Editing a minibinder against ribosomal protein bL21

The target is the bacterial large ribosomal subunit protein bL21.

Target sequence: MFAVVDIAGSQFKVEENKKYFVPRLSSDVDKKVTFDSVLVFSDGKSTKIGAPLVKGIKVQAKVLEHLKDDKVIVFKKKRRKSYRVKNGHRQQLTRIEVTKISKPRASKPKEKVEESK

Starting binder sequence: DLVERLLRRMREYLEMLIRLLEENPGDKDIRRVVRAFRREYRRLRRLSRYSEKDRRILRSYVRIAKTLVRIFAQQ

All structures and binding outcomes here come from computed predictions, not from measurements.

1. What does R11→K, in helix 1 of the starting binder, do to binding?

Prediction: The edit is predicted to be neutral. R11 only grazes target T47 and I49, whereas lysine rests against I49, and binder I57 picks up a contact with target A51. Exchanging one long, positive side chain for another apparently changes too little to matter. The starting design remains the parent, the best design so far and the basis for the next edit.

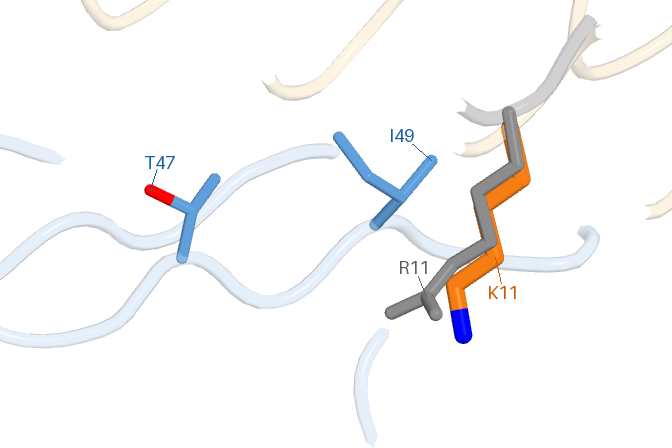
Binder edit R11→K, with the old side chain in gray, the new one in orange, and target T47 and I49 in blue. Each close-up shows one of several predicted models, with close polar atoms joined by dashes; the description keeps to bonds found in a majority of the models.

2. How does the binder fare with E15→I, one turn further along helix 1?

Prediction: Binding is expected to stay about the same. The glutamate hardly reaches target I49, while isoleucine packs against both T47 and I49. Binder I57 gains target A51, but binder I18 loses its packing on I49, so the gains and the loss may cancel. The edit is not kept.

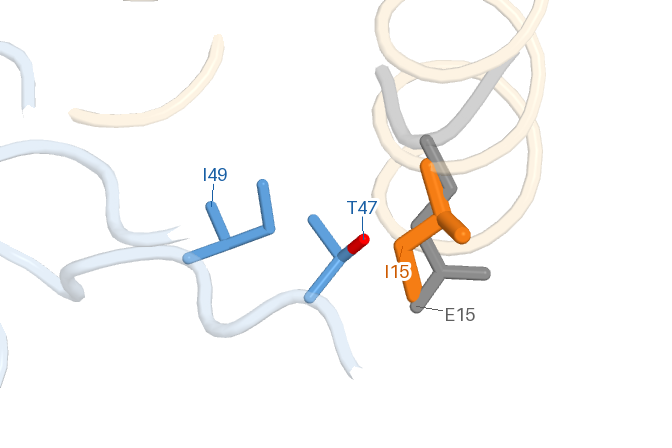
Binder edit E15→I beside target T47 and I49.

3. What follows from I18→A + T67→I, in helices 1 and 3?

Prediction: The pair is predicted to improve binding greatly. I18 lay against target F2, V40, T47 and I49, whereas the small alanine only brushes the first three. Position 67 meets target Q11 before and after, now with a more hydrophobic side chain. Binder E15 gains a contact with target T47, and binder I57 with target A51. Less bulk at 18 may let the helices settle against the target's strands, or isoleucine may cover Q11 better, but neither edit is tested alone. This design becomes the parent.

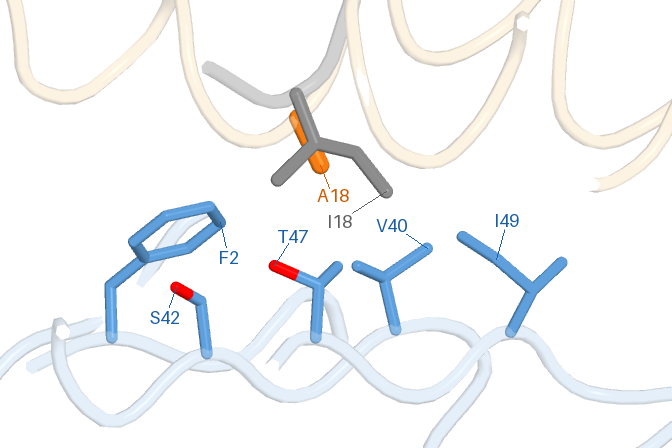
Binder edit I18→A among target F2, V40, S42, T47 and I49.

4. What does R11→K do in this new parent?

Prediction: It is again expected to make no real difference. R11 now already lies against target I49, and lysine does likewise, probably because either side chain offers a similar hydrocarbon stem. The parent keeps R11.

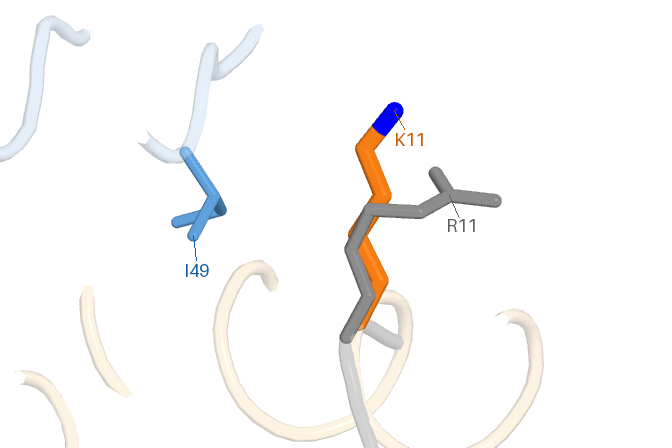
Binder edit R11→K next to target I49.

5. What is the effect of S60→A in helix 3?

Prediction: The effect is predicted to be neutral. In this parent, serine sits against target loop residues A51 and P52, and alanine preserves both contacts. A small side chain seems sufficient here, with or without a hydroxyl. S60 stays.

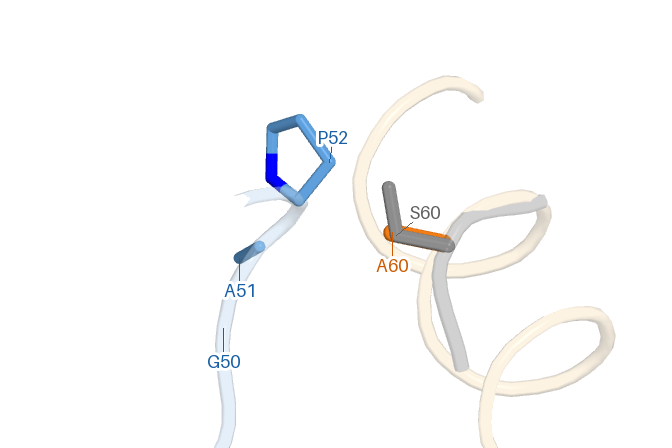
Binder edit S60→A by target G50, A51 and P52.

6. How does binding respond to R63→M, also in helix 3?

Prediction: This edit is expected to hurt. R63 forms a salt bridge with D6 on a target strand. Methionine is long but uncharged, and makes only glancing contact with target L39 and P52. The likely cost is the loss of a charge pair with little packing in return, and R63 is retained.

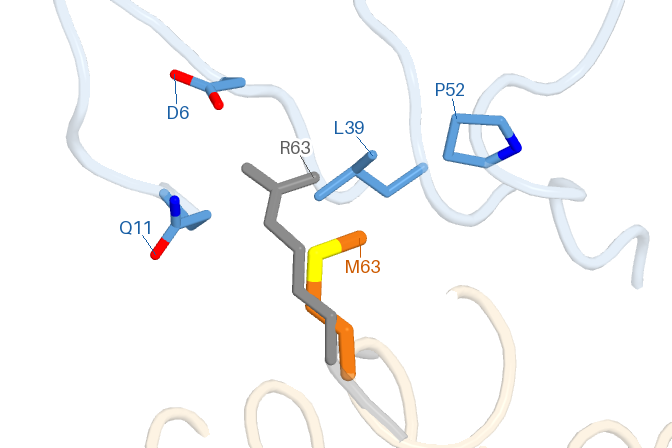
Binder edit R63→M with target D6, Q11, L39 and P52.

7. What happens with L21→Y in helix 1?

Prediction: The edit is predicted to be beneficial. L21 touched target F2 and made a backbone hydrogen bond to target K13, yet tyrosine has no lasting contact with the target. Instead, the binder shifts. Its helix 1 residues R11 and L14 leave target I49, and its E15 leaves target T47. In helix 2, D29 now packs against target F2 and K13 and forms a salt bridge with K13. The benefit therefore seems indirect, with the larger ring favoring a placement that makes more use of helix 2. Y21 joins A18 and I67 in the new parent.

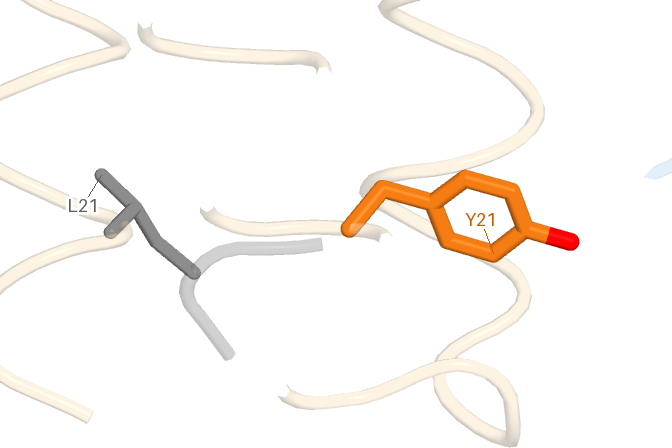
Binder edit L21→Y, with the old binder superimposed on the new pose.

8. What comes of D29→E + E52→R, in helices 2 and 3?

Prediction: Together they are predicted to impair binding severely. E29 loses the aspartate's packing on target F2 and K13, along with the salt bridge. Position 52 has no steady hold on the target with either residue. The binder moves, restoring the contacts of its R11, L14 and E15, while its R32 leaves target G44 and its A36 leaves target T47 and I49. Glutamate keeps the charge, so its extra length may be the problem, although the charge reversal at 52 could also contribute. Both edits are discarded.

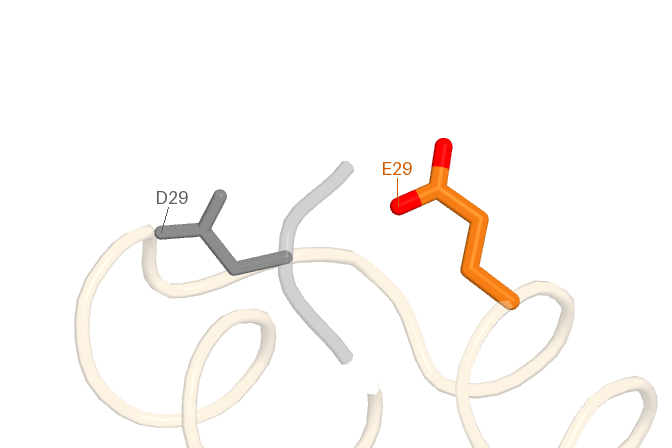
Binder edit D29→E, with the old binder overlaid on the new pose.

9. Where does L68→F, in helix 3, leave the design?

Prediction: It is expected to hurt a great deal. Leucine rests on target V40, and phenylalanine reaches F2 and V4 as well, so the contacts alone do not explain the result. One possibility is that the rigid ring crowds a space that leucine already fills well. The parent keeps L68.

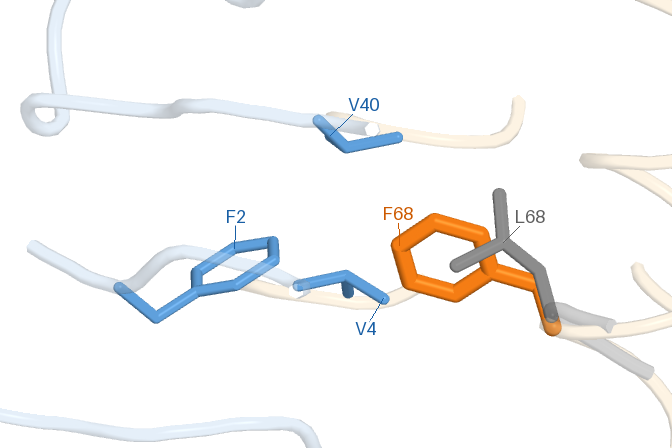
Binder edit L68→F against target F2, V4 and V40.

10. What about I71→Y, a turn further along helix 3?

Prediction: The edit is predicted to be strongly deleterious. I71 contacts target V4 and K13, but tyrosine keeps only K13. Nearby, binder R70 loses its hydrogen bond to target Q11, and binder F72 comes off K13. New contacts, from binder S60 to target P52 and from binder Y61 to target G50 and A51, do not make up for this. The ring may be too bulky for this end of the helix to sit properly on the strands. I71 stays.

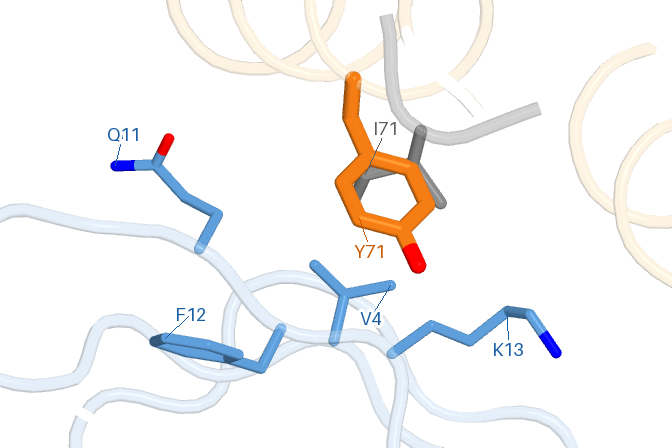
Binder edit I71→Y near target V4, Q11, F12 and K13.

11. How does I57→Q, earlier in helix 3, compare with the parent?

Prediction: Little change in binding is expected. Glutamine lies against target A51 just as isoleucine does, which suggests that this loop contact does not need a strongly hydrophobic partner. The edit is not carried forward.

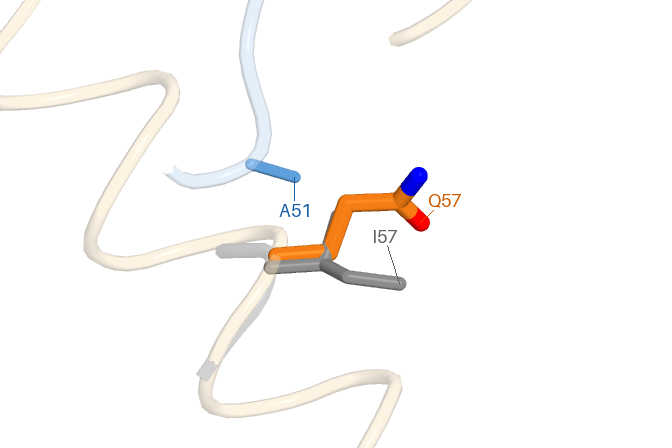
Binder edit I57→Q beside target A51.

12. What does I57→T do at the same position?

Prediction: This too is predicted to be neutral. The smaller threonine still reaches target A51, and binder S60 adds a contact with target P52. Position 57 appears tolerant of changes in size as well as polarity. The parent is unchanged.

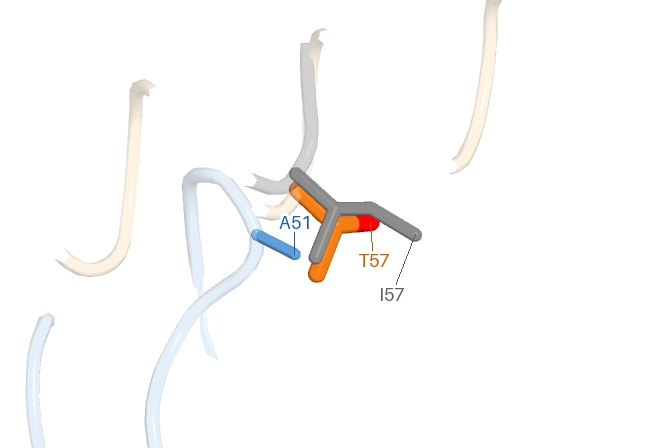
Binder edit I57→T beside target A51.

13. What is the outcome of R39→N in helix 2?

Prediction: It is expected neither to help nor to hurt. Neither residue makes a persistent contact with the target, which probably explains why removing the charge matters so little. R39 remains.

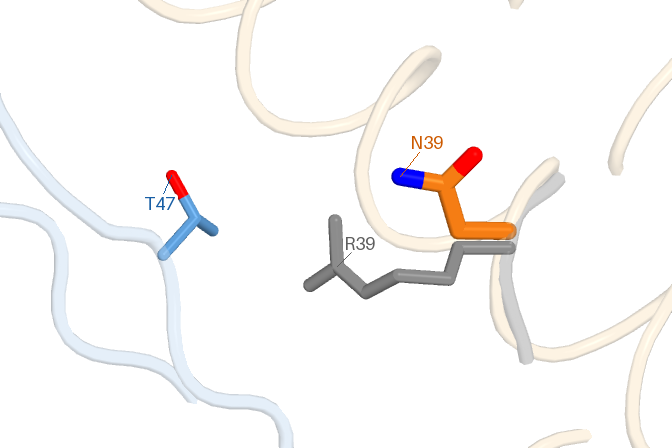
Binder edit R39→N, shown with target T47.

14. How does the combination I57→T + S60→A perform?

Prediction: Binding is predicted to be essentially unchanged. T57 maintains the contact with target A51. In the current parent, S60 hydrogen-bonds to the backbone of target G50. Alanine cannot do so, but it keeps A51 and adds P52, while binder Y61 gains G50 and A51. The extra packing may offset the lost bond, or the bond may be worth little. Neither edit is adopted.

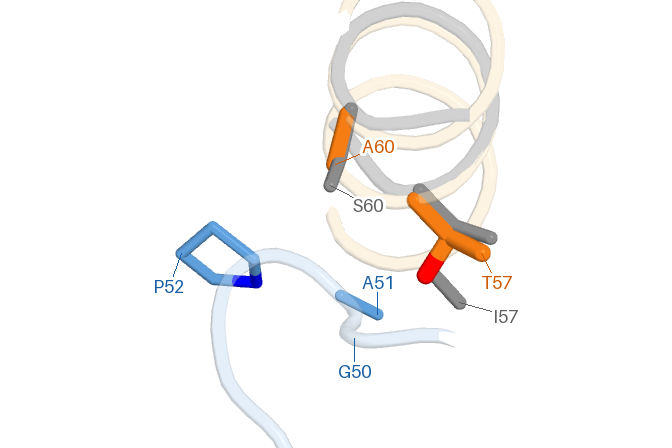
Binder edits I57→T + S60→A by target G50, A51 and P52.

15. What results from D29→I + Y61→V, in helices 2 and 3?

Prediction: The pair is predicted to impair binding. I29 still packs against target F2 and K13 and no longer puts a negative charge near target E15, but it cannot form the salt bridge with K13. Y61 lay on target I49, whereas the shorter valine only skims I49 and G50. Binder A36 also loses target I49, and binder I71 loses target V4. The missing charge pair, the thinner packing or both could be responsible. The parent stands.

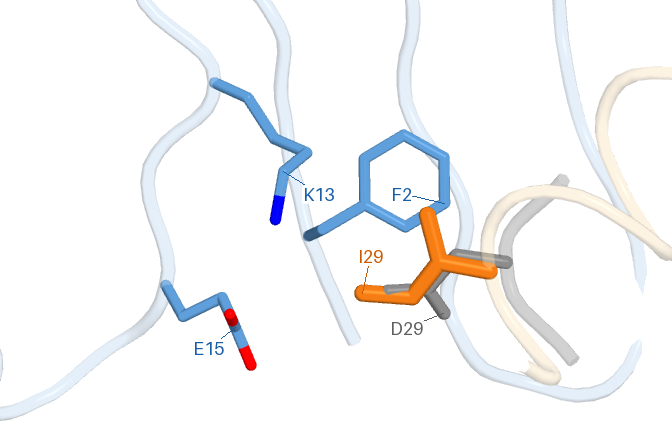
Binder edit D29→I with target F2, K13 and E15.

16. What do I67→Y + I71→Y do together in helix 3?

Prediction: They are expected to hurt badly. In the parent, I67 packs against target Q11, and I71 against target V4 and K13. With both tyrosines, the binder cannot be placed reliably on the target, so no new contacts can be described. I71→Y was already very damaging in the predictions on its own, which leaves the effect of I67→Y unknown. Neither is kept.

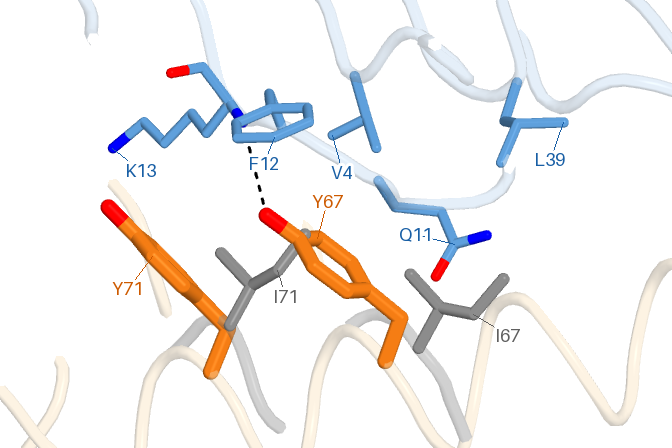
Binder edits I67→Y + I71→Y with target V4, Q11, F12, K13 and L39.

The best design overall comes from trial 7 and carries I18→A + L21→Y + T67→I. It is predicted to bind far better than the starting design, and its interface is modelled with confidence.

Final binder sequence: DLVERLLRRMREYLEMLARLYEENPGDKDIRRVVRAFRREYRRLRRLSRYSEKDRRILRSYVRIAKILVRIFAQQ

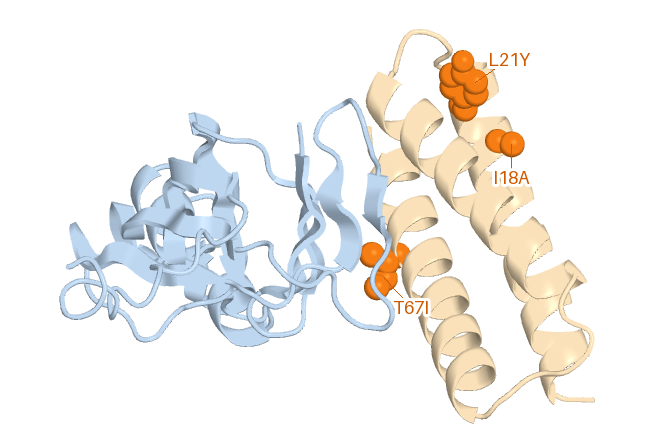
The final complex, with the target in pale blue, the binder in pale orange, and side chains that differ from the start as orange spheres.

Against this target, the predictions favor a binder that covers the hydrophobic strand residues with helices 2 and 3. From helix 3, I64 meets target L39, I49 and G50, I67 meets Q11, L68 meets V40, and I71 meets V4 and K13. Medium-sized aliphatic side chains appear to suit this row, which is flanked by binder Y61 on target I49 and binder F72 on target K13. From helix 2, V33 covers target F2, A36 and F37 cover I49, and R32 hydrogen-bonds to the backbone of G44. In helix 1, the predictions favor a small alanine at 18, tested only together with I67, and a tyrosine at 21 that seems to act through the binder's placement.

Around this patch, they favor matched polar partners: a positive binder R63 for target D6 and, less certainly, a short, acidic binder D29 for target K13. Binder R70 adds a hydrogen bond to target Q11. Binder positions 11, 15, 39, 57 and 60 tolerate the replacements tried, with no predicted gain. The changes to avoid are aromatic rings at 68 or 71, loss of the charge at 63 and, judging only from paired edits, lengthening or neutralizing D29 or shrinking Y61.